The target is the transcription antitermination protein NusB from Alphaproteobacteria.

Target sequence: MKVKRNARLAAVQVIFQYYFSKSDINKIISDFSNLNEDSLKKKKYNSYDKKLFKKIVLGVCNNQNKIKLLIENNLSENWFYERVDPTMRSIISLGVYELSFCENTPHNVIIDEYVSIAGLFFNKTNTGFVNGILDTISKIIRENEGN

Starting antibody Fv, numbered sequentially along each chain: VH: DVQLQESGPSLVKPSQTLSLTCSVTGDSITNGRWSWIRKFPGNRLEYMGYVYSDGSTFYNPSLKSRISITRDTSKNQYYLDLNSVTTEDTATYYCANGLLEYWGQGTLVTVSA VL: DIVLTQSPATLSVTPGNSVSLSCRASQSIQQRLHWYQQKSHESPRLLIKFSFILRSGIPSRFSGSGSGTDFTLSINSVETEDFGMYFCQQSFTKNQTFGGGTKLEIK

Predicted complex (target, then binder):
Amino acid sequence: MKVKRNARLAAVQVIFQYYFSKSDINKIISDFSNLNEDSLKKKKYNSYDKKLFKKIVLGVCNNQNKIKLLIENNLSENWFYERVDPTMRSIISLGVYELSFCENTPHNVIIDEYVSIAGLFFNKTNTGFVNGILDTISKIIRENEGN
Amino acid sequence: DVQLQESGPSLVKPSQTLSLTCSVTGDSITNGRWSWIRKFPGNRLEYMGYVYSDGSTFYNPSLKSRISITRDTSKNQYYLDLNSVTTEDTATYYCANGLLEYWGQGTLVTVSA
Amino acid sequence: DIVLTQSPATLSVTPGNSVSLSCRASQSIQQRLHWYQQKSHESPRLLIKFSFILRSGIPSRFSGSGSGTDFTLSINSVETEDFGMYFCQQSFTKNQTFGGGTKLEIK
Repeated sequence: MKVKRNARLAAVQVIFQYYFSKSDINKIISDFSNLNEDSLKKKKYNSYDKKLFKKIVLGVCNNQNKIKLLIENNLSENWFYERVDPTMRSIISLGVYELSFCENTPHNVIIDEYVSIAGLFFNKTNTGFVNGILDTISKIIRENEGN
Repeated sequence: DVQLQESGPSLVKPSQTLSLTCSVTGDSITNGRWSWIRKFPGNRLEYMGYVYSDGSTFYNPSLKSRISITRDTSKNQYYLDLNSVTTEDTATYYCANGLLEYWGQGTLVTVSA
Repeated sequence: DIVLTQSPATLSVTPGNSVSLSCRASQSIQQRLHWYQQKSHESPRLLIKFSFILRSGIPSRFSGSGSGTDFTLSINSVETEDFGMYFCQQSFTKNQTFGGGTKLEIK
């Protein structure tokens, strides 16, 4: 449980750096992994699910434009992905990826995890926005609503 | 995991009603949509319709006067009734969930005198 | 109704080669296009949902792309178990429709 939460939070940080720098994602992952190994003795309780982390980070990067289009086609016409706060965009992208590709994880678990992570960075209005987006996309992708 | 299984007669006479049952395990039919699809000889697939969690239905307009999809939530089953069948209704009938992720094994129904 | 046109109708391939299957919609269906495989005497098997989302348990040699009207299913390095029928299906409207299928067969 906690190791998966830590993996998702780490993925948000890495995807944020990817959006900000547009550097090679494999280098960003490598740099992040090296930082965690250097602090290994200090952060024994900061372990994270490395398999989940790599899956969702690479999944978002490999599907960035497709996920963006999926979100934009199914939300308000005036909503522009590129104008959303980069941290919030990272959270939403990872949430949408898991809702789409991680079929065995219940949608309410995914939504609760990413809304909780959003709460670390944003106020209740903005976490409500994340919840609304992820709930809408979840219903479309997992229940085919809106047809 | 979700499993669906069709049951019913394999032979129906013209002008009669084709009645099939889909038994669902691993999920409640009160969640989402539950569909019927058929495959004709020659590999043509046709979406027939669904029943939704609130009991509302959608029917393919080509079948709308002949089709009924109902459910029994206490048995976790839903049903297809197709009235006034002809030989052109001979097909393999499938039940599936709303995203067509899980399908039954299919049941061949032959309409013949 | 939204018509889905699949091409080619039949595709002969030697195992190990890569192939692409086409599905064209008569109007925009955004990304609400899904790909199925059906082998003889089996039920359809969902491979890809919403144009590009590979279903869990499907080999990574399968991939999908497209939005709007033009969609592609790609199989990298075809294996012998991949031979069979492939269908596209749209869920943009309640009256969902299927393509006519592409038969993938051994060359």

All structures and binding effects described here are computed, not measured.

## Step 1: VH R33, VL R32 and VL S56

With the replacements VH R33->Y, VL R32->K and VL S56->R, the variant is predicted to be a much weaker binder than the starting design. Originally, VH R33 in CDR-H1 hydrogen-bonds to the backbone of target N144, and VL R32 in CDR-L1 to target N74. VL S56 in CDR-L2 rests against target E103 and bonds to it through backbone. The variant has no reliable bound structure, so the loss cannot be traced to one replacement.

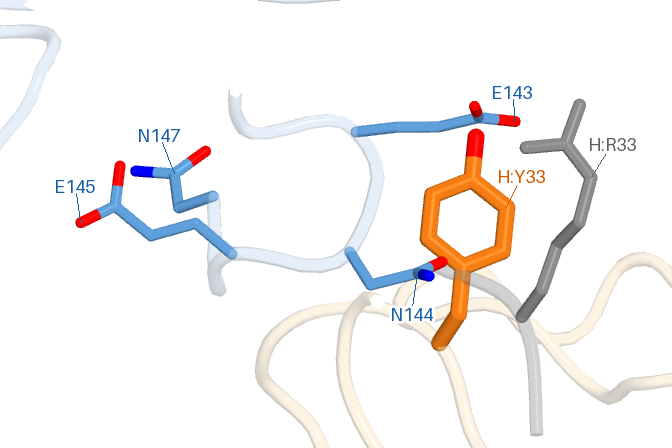
VH R33->Y near target E143, N144, E145 and N147, with the old side chain gray, the new one orange and target residues blue. In every panel, a dashed line is a polar contact in that particular model; the text goes by what most predictions agree on, which may be fewer bonds.

## Step 2: VL T93

Here VL T93->K sharply lowers predicted binding. This CDR-L3 threonine has no lasting contact with the target, yet a long, charged lysine leaves the model unable to place the antibody with confidence. The contacts do not explain why.

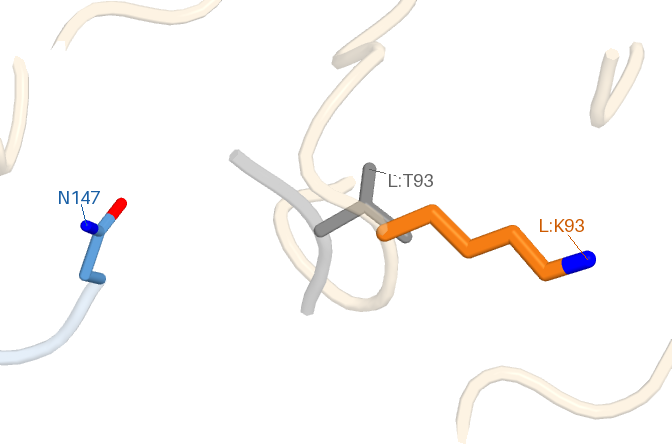
VL T93->K near target N147.

## Step 3: VH L99 and VL R55

Applied together, VH L99->V and VL R55->H are predicted to be highly detrimental to binding. VH L99 in CDR-H3 lies against target R142, E143 and N144, while VL R55 in CDR-L2 only grazes target E103. No dependable complex emerges. Valine's shorter reach or histidine's largely absent charge could be responsible.

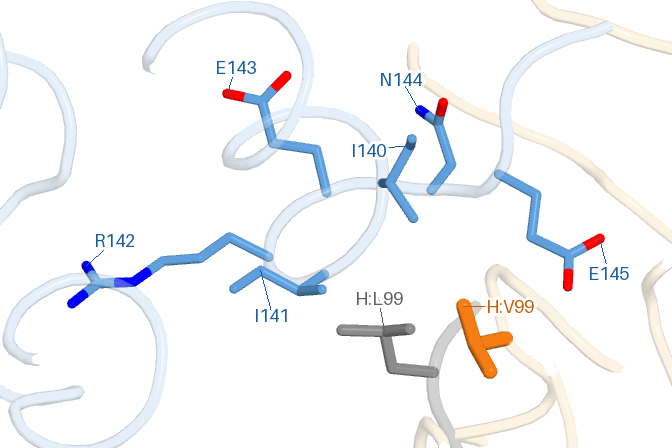
VH L99->V beside target residues I140 to E145.

## Step 4: VL F92

Carrying VL F92->P, the modelled complex appears far less stable than that of the best design so far. The phenylalanine makes no persistent target contact, and the variant's placement is uncertain. Proline restricts the backbone and may distort CDR-L3.

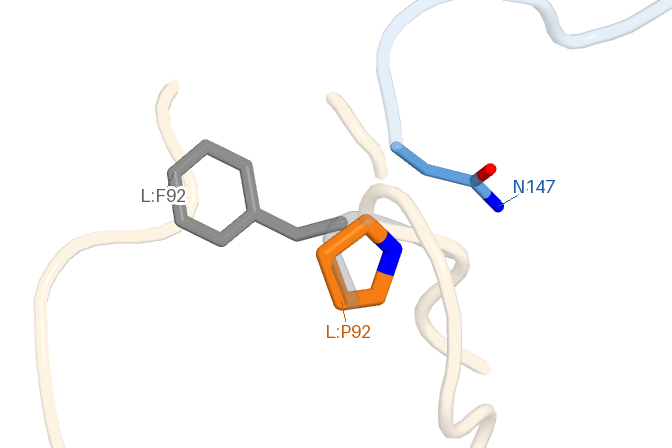
VL F92->P laid onto the earlier design's pose, near target N147.

## Step 5: VL I53

VL I53->L is flagged for a large predicted loss of affinity. The CDR-L2 isoleucine nestles against target S100 and F101, whereas leucine yields no convincing binding mode. The two are equally large and similarly hydrophobic but branch differently, which suggests that shape matters on this helical patch.

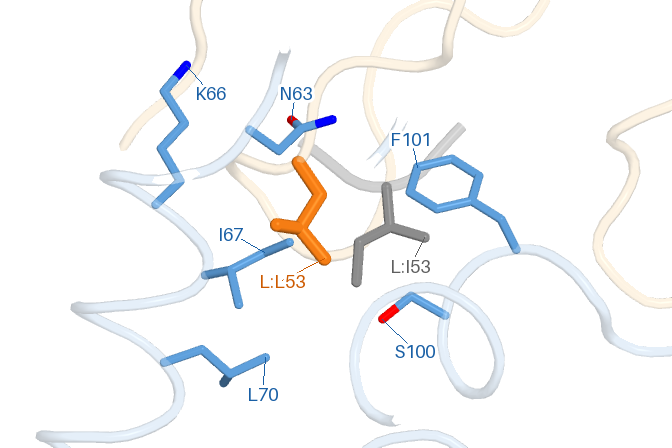
VL I53->L among target N63, K66, I67, L70, S100 and F101.

## Step 6: VL K49 and VL I53

VL K49->E with VL I53->A presumably makes the binder far inferior to the best design so far, and its position on the target is unresolved. The framework residue VL K49 forms a salt bridge with target E103, which glutamate would be expected to repel. Alanine also removes most of the side chain that covers target S100 and F101. Either could account for the loss.

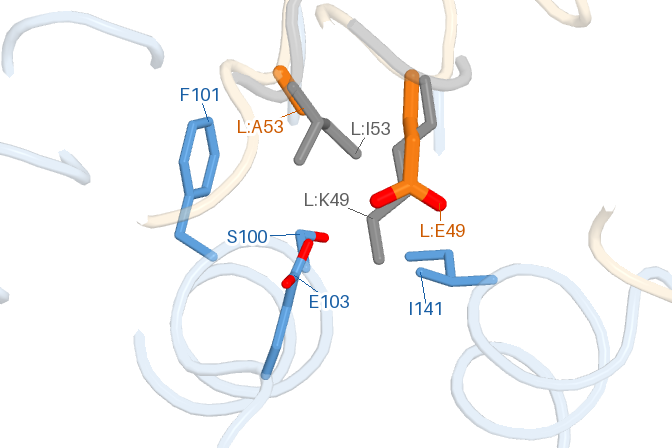
VL K49->E and VL I53->A laid onto the earlier design's pose, near target S100, F101, E103 and I141.

## Step 7: VH R33 and VL S91

The variant with VH R33->T and VL S91->L is predicted to be a much weaker binder, without a trustworthy bound structure. Threonine is probably too short to reach the backbone of target N144 as arginine does. VL S91 in CDR-L3 has no regular target contact, and the effect of enlarging it cannot be separated out.

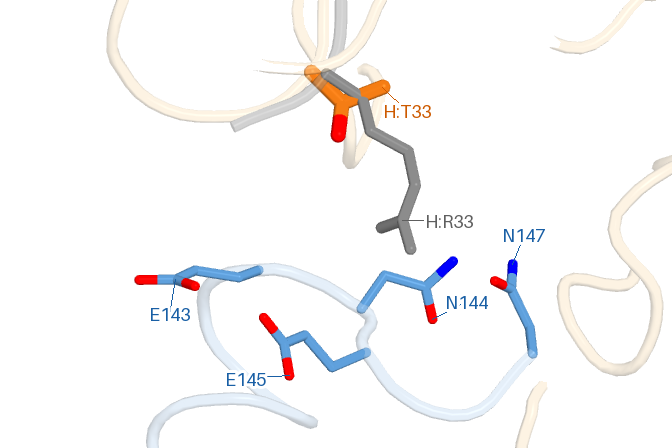
VH R33->T laid onto the earlier design's pose, near target E143, N144, E145 and N147.

## Step 8: VL K49 and VL T93

Here VL K49->N and VL T93->S greatly lower predicted binding and leave the complex ill-defined. Neutral asparagine cannot keep the salt bridge to target E103, so both replacements of VL K49 give up its positive charge. That is a plausible cause, although neither is tested alone, and the noncontacting VL T93 has already proved sensitive.

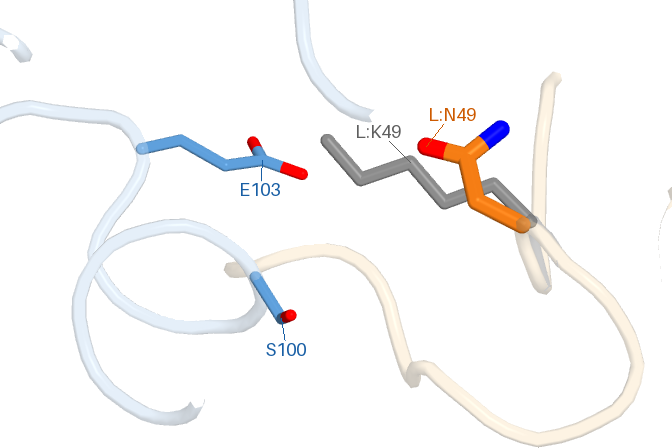
VL K49->N laid onto the earlier design's pose, near target S100 and E103.

## Step 9: VH R33, VL F92 and VL T93

Applied to this binder, VH R33->Y, VL F92->V and VL T93->S are predicted to be strongly detrimental. No credible docking results. Of the three original residues, only VH R33 consistently touches the target, at the N144 backbone. Tyrosine lacks its charge and flexibility, though the CDR-L3 replacements may also contribute.

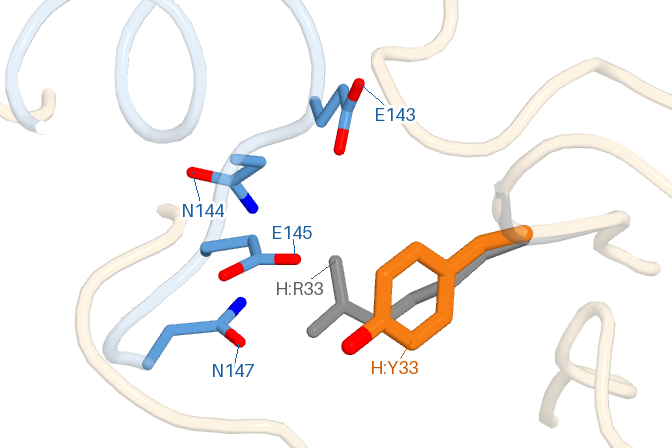
VH R33->Y laid onto the earlier design's pose, near target E143, N144, E145 and N147.

## Step 10: VH R33

Carrying VH R33->T alone, the modelled complex appears far less stable, and the antibody again has no well-defined placement. This replacement is therefore enough to produce a loss like that in step 7. Together with the tyrosine variants, it suggests that the target's acidic C-terminal loop favors a long, positive hydrogen-bond donor.

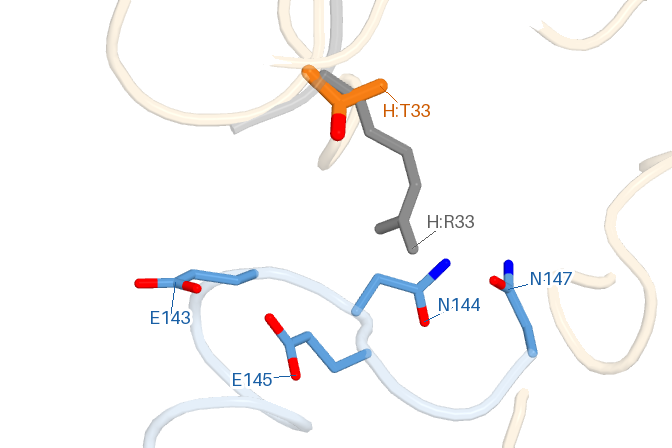
VH R33->T laid onto the earlier design's pose, near target E143, N144, E145 and N147.

## Step 11: VL R55 and VL F92

VL R55->K with VL F92->I is flagged for a predicted gain in affinity, and both are carried forward. Where arginine only brushes target E103, lysine lies against it and forms a salt bridge. The charge is unchanged, so better geometry is the likely reason. VL I92, like the phenylalanine, has no lasting target contact, but an indirect contribution remains possible.

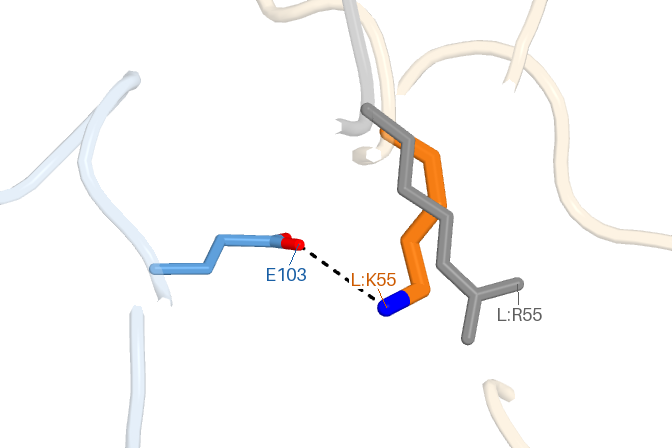
VL R55->K beside target E103.

## Step 12: VL R32 and VL K55

VL R32->I with VL K55->H presumably makes the binder far inferior to the best design so far, with no reliable complex. Isoleucine cannot reproduce the hydrogen bond to target N74, and mostly neutral histidine is a poor substitute in the new salt bridge to target E103. Their separate costs are unknown.

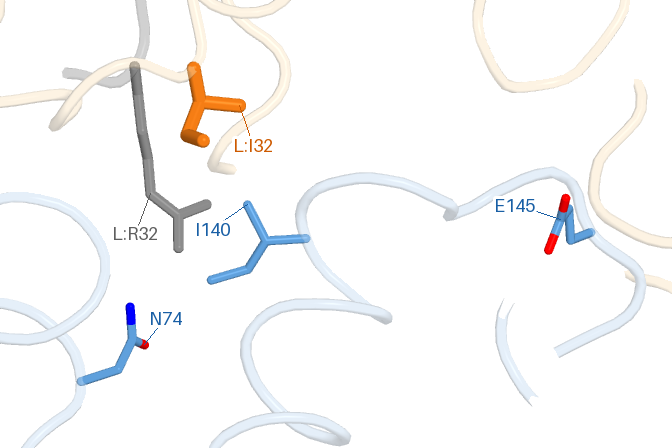
VL R32->I near target N74, I140 and E145.

## Step 13: VH E101

As a variant of the best design so far, VH E101->S is predicted to be a stronger binder, and it is kept. The CDR-H3 glutamate sits close to target E103, another negative charge. Serine makes no stable target contact in this model, so the gain probably comes from relieving repulsion. VH R33 also comes to rest against target E145.

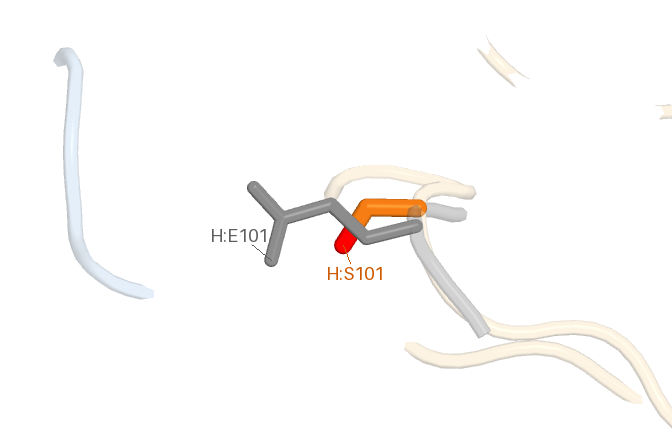
VH E101->S, with no target residue close enough to be drawn.

## Step 14: VH L100, VL L54 and VL Q96

Here VH L100->F, VL L54->R and VL Q96->R raise predicted binding, and all three are retained. VH position 100 in CDR-H3 and VL position 96 in CDR-L3 have no consistent target contact before or after. VL position 54 in CDR-L2 only skims target F101 with either side chain.

The contacts shift elsewhere. VH R33 trades its packing on target E145 for a hydrogen bond to that residue's backbone, VH Y50 meets target N147, and VH L99 gains a backbone hydrogen bond with target E143. VH N31 and VH G98 lose theirs with target N144. The replacements may indirectly reseat the target's tail, but none can be credited alone.

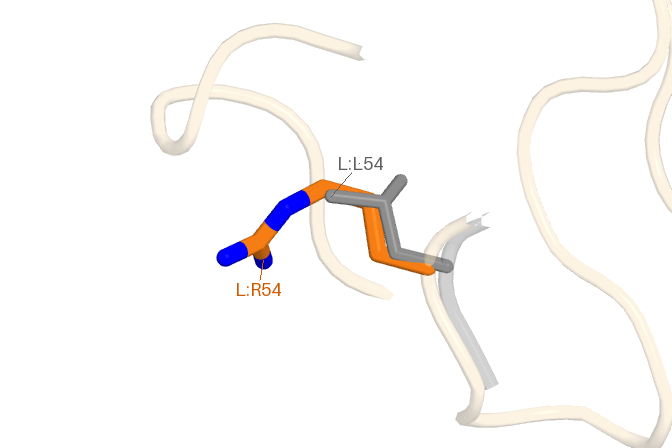
VL L54->R, with no target residue close enough to be drawn.

## Step 15: VH L99 and VL F50

Applied together, VH L99->M and VL F50->Y are predicted to be detrimental, and neither is kept. Methionine still lies against target E143 but loses the backbone hydrogen bond. In CDR-L2, tyrosine preserves the packing on target I140 and I141 and adds a hydrogen bond to the I140 backbone. However, VL R32 loses its bond to target N74, and the new bond apparently fails to offset the losses.

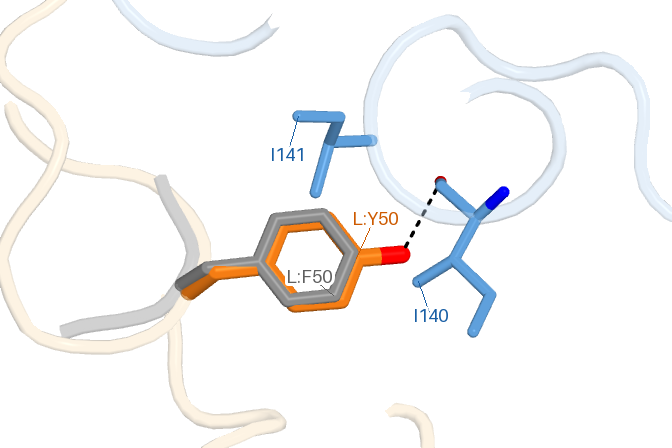
VL F50->Y against target I140 and I141.

## Step 16: VH Y50 and VL R32

Carrying VH Y50->L and VL R32->H, the modelled complex appears less stable, so both are discarded. VH Y50 in CDR-H2 packs against and hydrogen-bonds to target N147, while leucine does neither. VL R32 bonds to target N74 and forms a salt bridge with target E145, whereas histidine merely grazes target I140. VH L99 gains contact with target R142, but VH R33 loses its bonds to the target E145 and G146 backbone, and VH Y52 leaves target G146. The hold on the tail seems to loosen broadly.

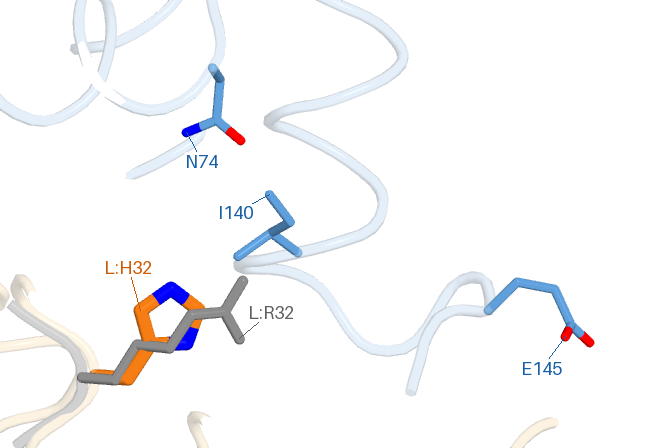
VL R32->H near target N74, I140 and E145.

## What the target favors

The best design overall comes from step 14 and is predicted to bind far better than the start, with a confidently modelled interface. It carries VH L100->F, VH E101->S, VL L54->R, VL R55->K, VL F92->I and VL Q96->R.

Final sequence: VH: DVQLQESGPSLVKPSQTLSLTCSVTGDSITNGRWSWIRKFPGNRLEYMGYVYSDGSTFYNPSLKSRISITRDTSKNQYYLDLNSVTTEDTATYYCANGLFSYWGQGTLVTVSA VL: DIVLTQSPATLSVTPGNSVSLSCRASQSIQQRLHWYQQKSHESPRLLIKFSFIRKSGIPSRFSGSGSGTDFTLSINSVETEDFGMYFCQQSITKNRTFGGGTKLEIK

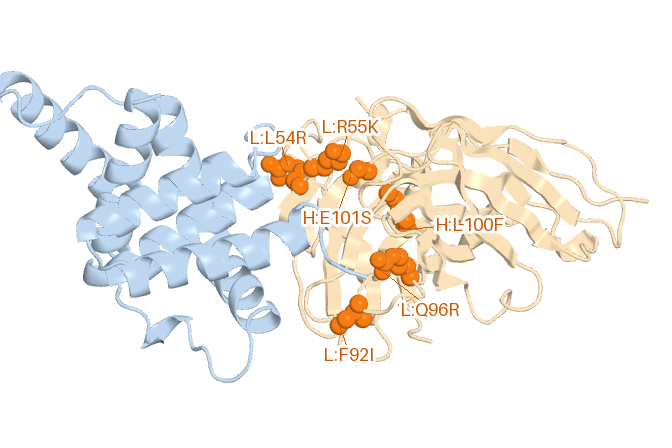
The final complex, with the target pale blue, the binder pale orange and side chains that differ from the start as orange spheres.

On the target's helices, the predictions favor close hydrophobic packing: VL F50 on target I140 and I141, VL F52 on target N63, K66, I67 and F101, and VL I53 on target S100 and F101. Polar side chains complete this patch, with VL Q31 bonding to the backbone of target K66 and L70, VL R32 to target N74, and VL K49 now to the target I141 backbone.

On the acidic loops, they favor positive charges and hydrogen-bond donors. VL K55 pairs with target E103, VL R32 pairs with target E145, and VH R33 bonds to the backbone of target E145 and G146. VH Y50 and VH Y52 cover target N147, while VH L99 and the small, neutral VH S101 engage target E143.

The predictions argue against negative charge near target E103, shortening VH R33, reshaping VL I53, and placing proline at VL 92 or lysine at VL 93. Replacing VL R32 or VL K49 also looks unfavorable, although that evidence comes only from combined replacements.